A methionine on one of the target's helices, with alanines and valines nearby and charged residues farther out, marks the site we examine here. The target is an MPN domain-containing protein from Pseudomonadota, possibly a single domain of it, and its partner is a 79-residue minibinder. All structures and binding effects below are computed predictions, not measurements, and could be mistaken.

Target sequence: MSMREMPAEYSAPVRKRSKKYLEEEKIVNQALSILRTRLRKGGKESLTNPCAAINVVKLALAEEEKEVFGVLFLDTRHRLISFERLFTGTVDGASVYPREVVKRALKLNAAAVIFAHNHPSGVPKPSDADERITERLQAALTMVDVRVLDHVIVGGLSHASFAQMGLI

Starting binder: MRELTPEERENERIIREAKEKYKELYPGEDPAAEIIDLMEHLEDLELRRGALRRMGRGIRRQKPNNPEARDFARWLEEQ

Predicted starting complex, target first:
Amino acid sequence: MSMREMPAEYSAPVRKRSKKYLEEEKIVNQALSILRTRLRKGGKESLTNPCAAINVVKLALAEEEKEVFGVLFLDTRHRLISFERLFTGTVDGASVYPREVVKRALKLNAAAVIFAHNHPSGVPKPSDADERITERLQAALTMVDVRVLDHVIVGGLSHASFAQMGLI
Amino acid sequence: MRELTPEERENERIIREAKEKYKELYPGEDPAAEIIDLMEHLEDLELRRGALRRMGRGIRRQKPNNPEARDFARWLEEQ
């Protein structure tokens, strides 16, 4: 159940959705579907090409008003199995539980992952908390033979990649 | 409280043994302890067996020259 389906007694103001807004949402979701399909096929759109992964996370997370932590789960050839939003609601950094990430990786039989989250501030710079949680997650996933390839932070239309910054 | 099924008792035994062997190899706190505790929540036997095999491969990679780690990894893969 999404926030958009909240009961009538929900206290926050609710903005009426225009036909134009709904059509724009459809276009974004179609773009995401196309990019996910390309990532599932591999090749030039594989996650050895970071642009495709970055585009997926930007489209999926850029307009989130809260911090959302997601994971791209990948197979042995680094093709996309799924992108899943796992944690929400923590402004000081994602409240991220390594055991839950490991559980999903095991259920999906993932061989590798890319972490993603957004900064609602619009500034994608990694915090110290982001670096610490990434270390914890990597240690946990290494124990079950799952490789961490990157952590991508989205700030509006900008991004930061731990791999490109040498932080992984 | 209700009695454990035979399958639940076997899972509990395997996890207890894994925790004991793990503590011998990794004294002190380690993120891997969280993973062993996770095994208590994997009721699907096939999923658990896959997780144990992965853990064995992970330990082999972390401690390739440790005979005790190699033996533990083999034990994990056989469960």
């Amino acid at each position: 159940m999404s926030m958009r389906e909240m009961p009538a007694e929900y206290s926050a103001p609710v903005r009426k959705r225009s036909k134009k807004y709904l059509e724009e949402e459809k276009i974004v979701n179609q773009a995401l579907s196309i990019l996910r399909t390309r990532l599932r096929k591999g090749g030039k759109e594989s996650l050895t090409n970071p642009c495709a992964a970055i585009n997926v996370v930007k489209l999926a997370l850029a307009e989130e008003e809260k911090e959302v932590f997601g994971v791209l789960f990948l197979d042995t050839r680094h093709r996309l199995i799924s992108f899943e939003r796992l944690f929400t609601g923590t402004v000081d950094g994602a409240s991220v539980y390594p055991r839950e990430v490991v559980k999903r990786a095991l259920k999906l039989n993932a061989a590798a992952v890319i972490f993603a989250h957004n900064h609602p501030s619009g500034v994608p710079k990694p915090s110290d908390a982001d670096e610490r949680i990434t270390e914890r997650l990597q240690a946990a996933l290494t124990m079950v033979d799952v490789r961490v390839l990157d952590h991508v932070i989205v700030g509006g239309l900008s991004h930061a990649s731990f791999a490109q910054m040498g932080l992984i | 409280m209700r009695e454990l099924t035979p399958e639940e008792r076997e899972n509990e035994r395997i996890i207890r043994e894994a925790k004991e062997k793990y503590k011998e190899l990794y004294p002190g706190e380690d993120p891997a302890a969280e993973i062993i505790d996770l095994m208590e929540h994997l009721e699907d036997l096939e999923l658990r067996r896959g997780a144990l095999r992965r853990m064995g491969r992970g330990i082999r990679r972390q401690k390739p020259n440790n005979p005790e780690a190699r033996d533990f990894a083999r034990w994990l893969e056989e469960q």

Mutations are always in the binder, and every residue numbered above 79 belongs to the target. Each design is built on, and compared with, the best one so far, called the reference.

## Design 1: R54V and Q62T

Both mutations lie in the binder's third helix. Arg54 hydrogen-bonds to the target's Asn109 and the backbone of Ala110, Val144 and Asp145, and rests against Val144. Gln62 lies against Thr142.

With R54V and Q62T, the binder is predicted to bind far less avidly. It has no reliable docked position, so new contacts cannot be read. Valine has neither arginine's reach nor its hydrogen-bond donors, which is a plausible cause, although Q62T may share the blame.

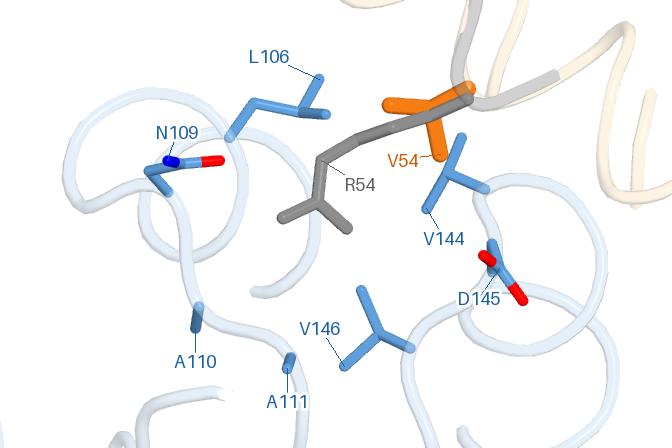
R54V, laid onto the starting pose near the target's Asn109, Ala110, Val144 and Asp145, with the old side chain gray, the new one orange and target residues blue. Throughout, dashed lines are the polar contacts of just the one model drawn; the text follows the consensus of the predictions, so the two can differ.

## Design 2: A32M

Ala32, in the second helix, sits against the target's Met143. For the binder carrying A32M, the modelled association is strongly disfavored relative to the reference.

Again, no dependable pose emerges. Methionine suits a greasy surface chemically, but there is probably too little room for it here.

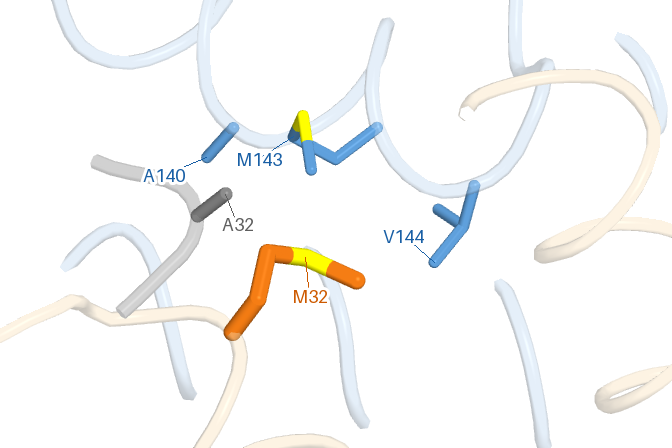
A32M beside the target's Ala140, Met143 and Val144.

## Design 3: A32E and H41E

Ala32 meets Met143, while His41, farther along the same helix, only grazes the target's Arg99. For this variant, the computed affinity declines sharply.

The binder's placement is uncertain. Glutamate at 32 would bring both bulk and charge to a nonpolar contact, which fits the previous result, but H41E is not separated from it. The starting binder remains the reference.

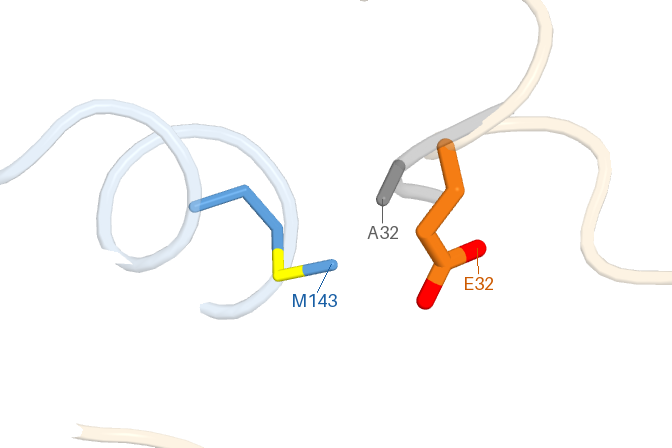
A32E next to the target's Met143.

## Design 4: Y26V and R61K

Tyr26, in the loop after the first helix, brushes Met143. Arg61, in the third helix, forms a salt bridge with the target's Asp145. When you put Y26V and R61K into the binder, predicted affinity falls.

Lys61 keeps the bridge, whereas Val26 makes no lasting contact. Gln62 gains a contact with Met143, but the Glu34–Arg136 salt bridge, Leu38's contact with Val102 and Arg54's bond to the Val144 backbone disappear. The binder seems to shift, and either mutation could be responsible.

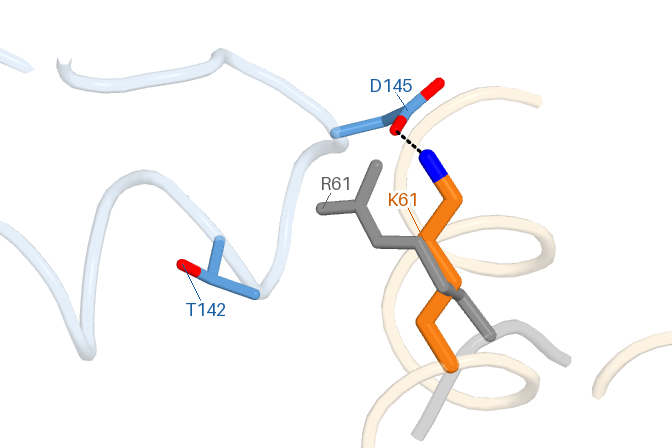
R61K with the target's Thr142 and Asp145.

## Design 5: P31A

Pro31, near the start of the second helix, makes only glancing contact with the target's Ala139 and Ala140. Due to P31A, the modelled interaction is reinforced, and this design becomes the reference.

Ala31 settles against Ala139 and Met143. A small methyl group in place of the proline ring probably lets the two helices fit more closely.

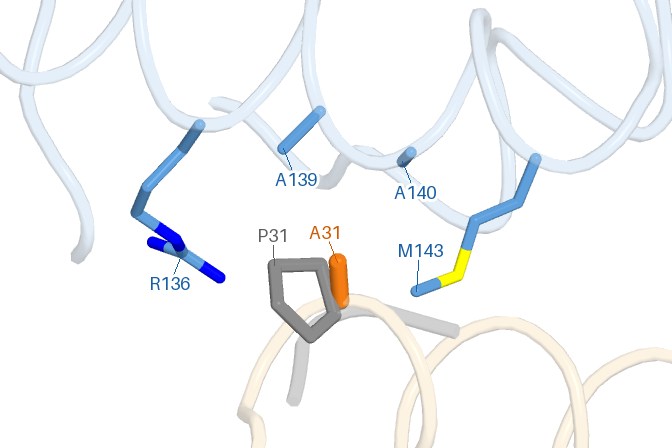
P31A among the target's Arg136, Ala139, Ala140 and Met143.

## Design 6: I35T and L42F

In the reference, Ile35 of the second helix contacts the target's Val102, Met143 and Val144. Leu42, in the following loop, leans on Lys103. The predicted effect of I35T and L42F on binding is severely detrimental.

Thr35 retains only Met143. Phe42 touches Lys103 and Leu106, while the binder's Ala51 loses Leu106. A smaller, polar residue at 35 likely leaves the hydrophobic center underfilled, though the bulky ring at 42 may also disturb the fit.

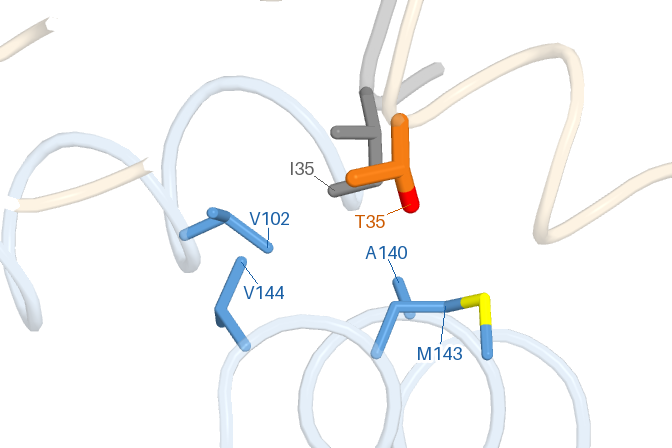
I35T facing the target's Val102, Ala140, Met143 and Val144.

## Design 7: E29F

Glu29, in the loop before the second helix, skims Met143. With E29F, the binder may well bind less avidly, according to the prediction.

Phe29 lies against the target's Ala139, so the contacts do not explain the decline. An added hydrophobic contact is no guarantee of a better design.

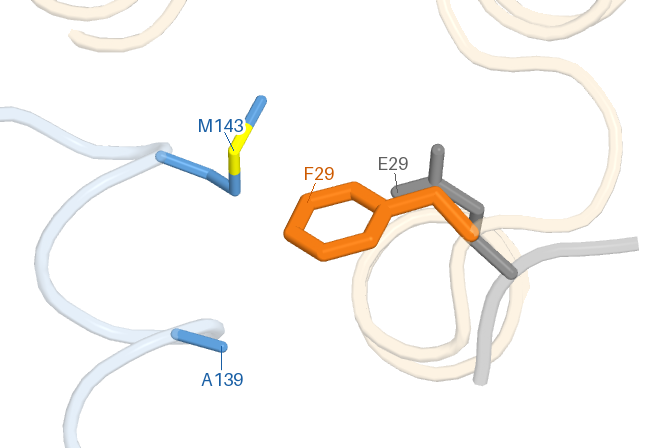
E29F near the target's Ala139 and Met143.

## Design 8: D30E

Asp30, at the start of the second helix, has no persistent contact with the target. For the binder carrying D30E, the computed association is favored over the reference, and the mutation is carried forward alongside P31A.

Glu30 forms a salt bridge with the target's Arg136. The charge is unchanged, so the extra methylene presumably supplies the reach that aspartate lacks.

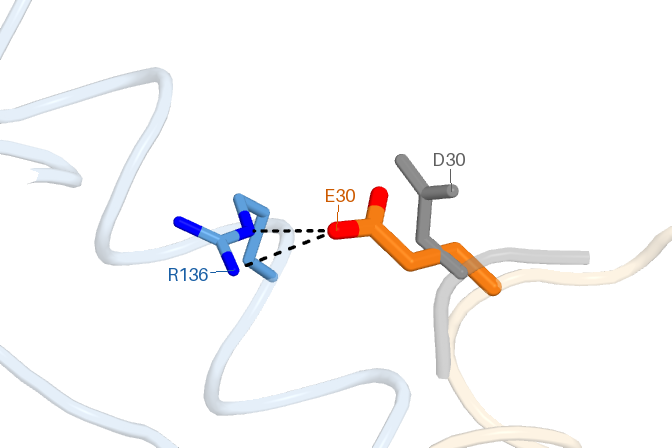
D30E and the target's Arg136.

## Design 9: H41E and R74E

Neither His41 nor Arg74, which lies in the fourth helix, holds a steady target contact in the current reference. For this variant, predicted affinity stays about level, and the reference stands.

Glu41 forms salt bridges with the target's Arg99 and Lys103, while Glu74 stays out of contact. Ala31 picks up Ala140 and Ala32 touches Met143, but Asp37 loses its bridge to Arg99 and Leu42 leaves Lys103. Gains and losses may cancel. Since H41E is tolerated here, A32E becomes the likelier culprit in design 3.

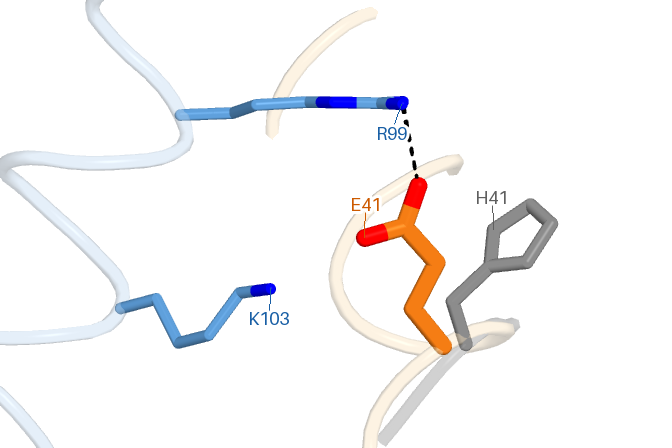
H41E with the target's Arg99 and Lys103.

## Design 10: Y26F and E34L

Tyr26 now rests on Met143, and Glu34, in the second helix, pairs with Arg136. When you put Y26F and E34L into the binder, modelled affinity roughly holds. Neither mutation is kept.

Phe26 preserves the Met143 contact, suggesting that the tyrosine hydroxyl adds little. Leu34 gives up the salt bridge and lies against the target's Pro98 and Arg99, so nonpolar packing may be a fair exchange for the charge pair.

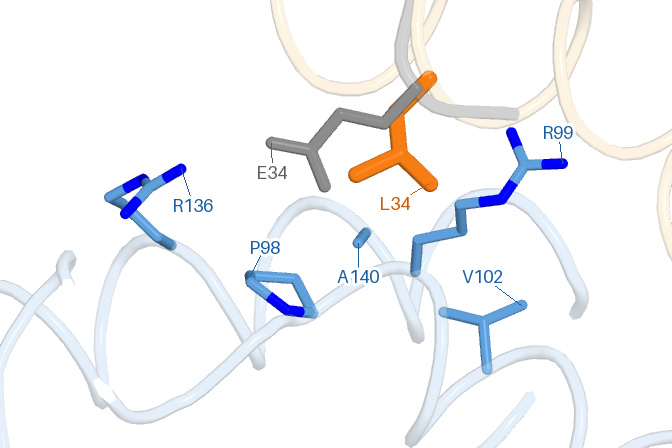
E34L among the target's Pro98, Arg99, Val102, Arg136 and Ala140.

## Design 11: Y26Q and D37N

Tyr26 covers Met143, and Asp37, in the second helix, bridges to Arg99. Due to Y26Q and D37N, the predicted interaction is badly undermined.

Neither new residue keeps a stable contact. Ala31 also loses Met143, Leu42 loses Lys103, and Arg54 loses its bond to the Asp145 backbone. An aromatic ring and a negative charge vanish together, so we cannot say which matters more.

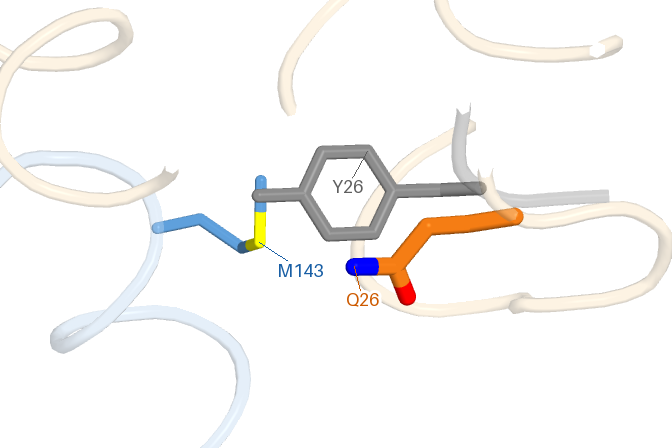
Y26Q beside the target's Met143.

## Design 12: E34P

We return to Glu34 and its salt bridge with Arg136. The computed effect of E34P on binding is strongly detrimental.

Pro34 touches Pro98 and Arg99, just as leucine does, while Arg54 gains Leu106 and Leu42 loses Lys103. Because the leucine variant does without the same bridge, the likelier problem is the backbone. Proline cannot donate a helical hydrogen bond and may distort the second helix.

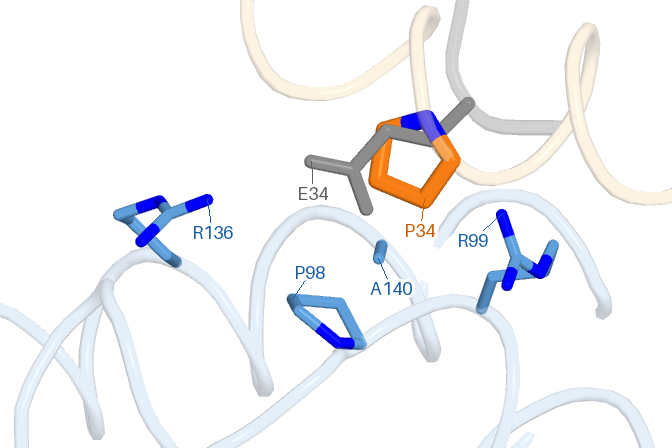
E34P near the target's Pro98, Arg99, Arg136 and Ala140.

## Design 13: E34I and A51L

Glu34 pairs with Arg136, and Ala51, in the third helix, touches the target's Leu106. With E34I and A51L, the binder is expected to bind more avidly, and both mutations join the reference.

Ile34 packs against Pro98 and Arg99, and Leu51 offers Leu106 a larger nonpolar surface. Better hydrophobic coverage may outweigh the loss of the salt bridge and of Arg54's bond to the Asp145 backbone. Neither mutation appears alone, so the credit belongs to the pair.

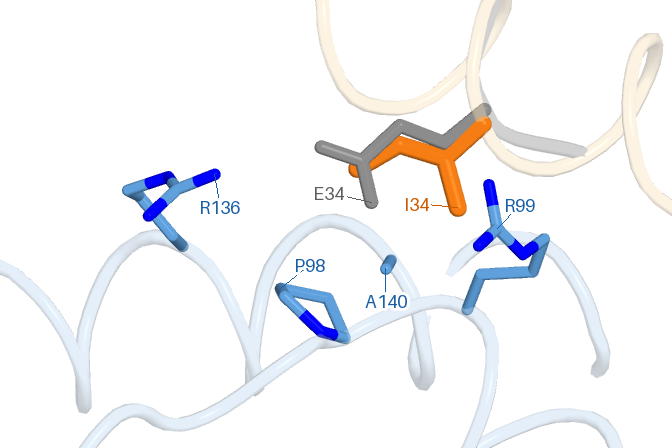
E34I with the target's Pro98, Arg99, Arg136 and Ala140.

## Design 14: Y26F and E30N

Tyr26 lies on Met143, and Glu30 bridges to Arg136. For the binder carrying Y26F and E30N, the predicted association is about on par with the reference, which stays in place.

Phe26 again keeps Met143, while Asn30 has no regular partner. The bridge therefore seems dispensable in this setting, unless Y26F compensates. The gain in design 8 may depend on the surrounding residues, or may partly reflect the removal of aspartate.

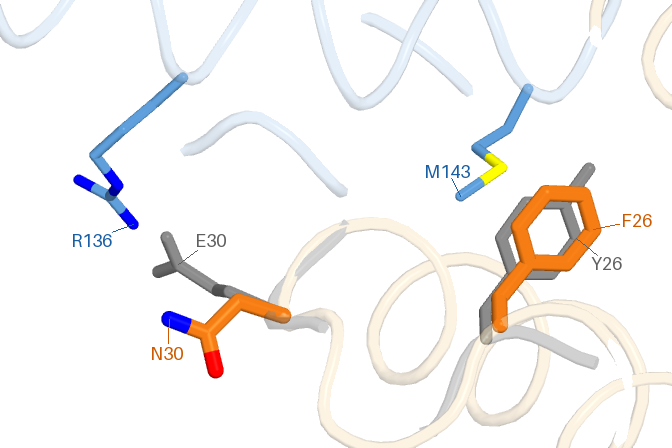
Y26F and E30N with the target's Arg136 and Met143.

## Design 15: Y26E and R57E

Tyr26 contacts Met143, while Arg57, in the third helix, lies against Asp145 and forms a salt bridge with it. For this variant, the computed affinity drops steeply.

No trustworthy pose is found. Glu57 would face a like charge, and Glu26 would replace a ring with a carboxylate beside methionine. Either could account for the loss.

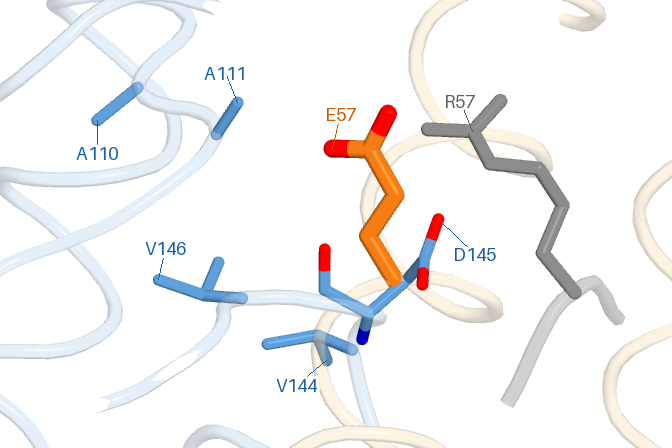
R57E, laid onto the reference pose near the target's Ala110, Val144 and Asp145.

## What the target favors

The best overall is design 13, which carries P31A, D30E, E34I and A51L. It is predicted to bind far better than the starting binder, with a confidently modelled interface.

Final binder: MRELTPEERENERIIREAKEKYKELYPGEEAAAIIIDLMEHLEDLELRRGLLRRMGRGIRRQKPNNPEARDFARWLEEQ

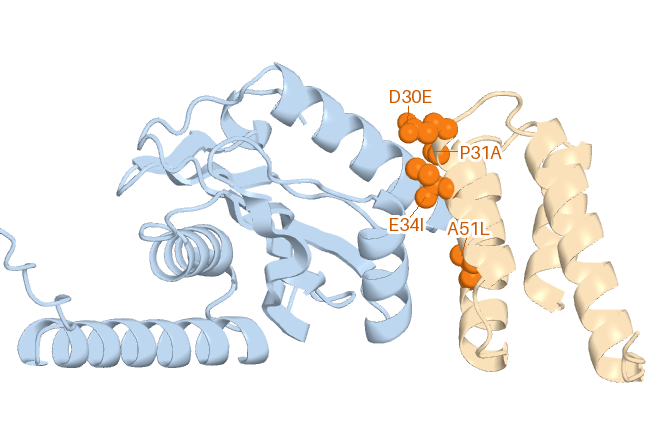
The final complex, with the target pale blue, the binder pale orange and side chains that differ from the start shown as orange spheres.

The predictions favor close nonpolar packing around the target's Met143, Val102 and Leu106. The binder supplies it through Tyr22, an aromatic ring at 26, small residues at 31 and 32, and aliphatic side chains at 35, 38, 47 and 51. Isoleucine at 34 extends that surface to Pro98 and Arg99.

Around this center, the models favor complementary polar groups. Arg54 reaches the target's Asn109 and nearby backbone, positive residues at 57 and 61 meet Asp145, and Gln62 rests on Thr142. Asp37 pairs with Arg99 and Glu30 with Arg136, though the latter bridge appears optional.

The predictions argue against enlarging position 32, or placing phenylalanine at 29 or proline at 34. With less certainty, because these mutations come in pairs, they also discourage losing the ring at 26, making 35 polar, neutralizing 37, shortening 54 or reversing the charge at 57.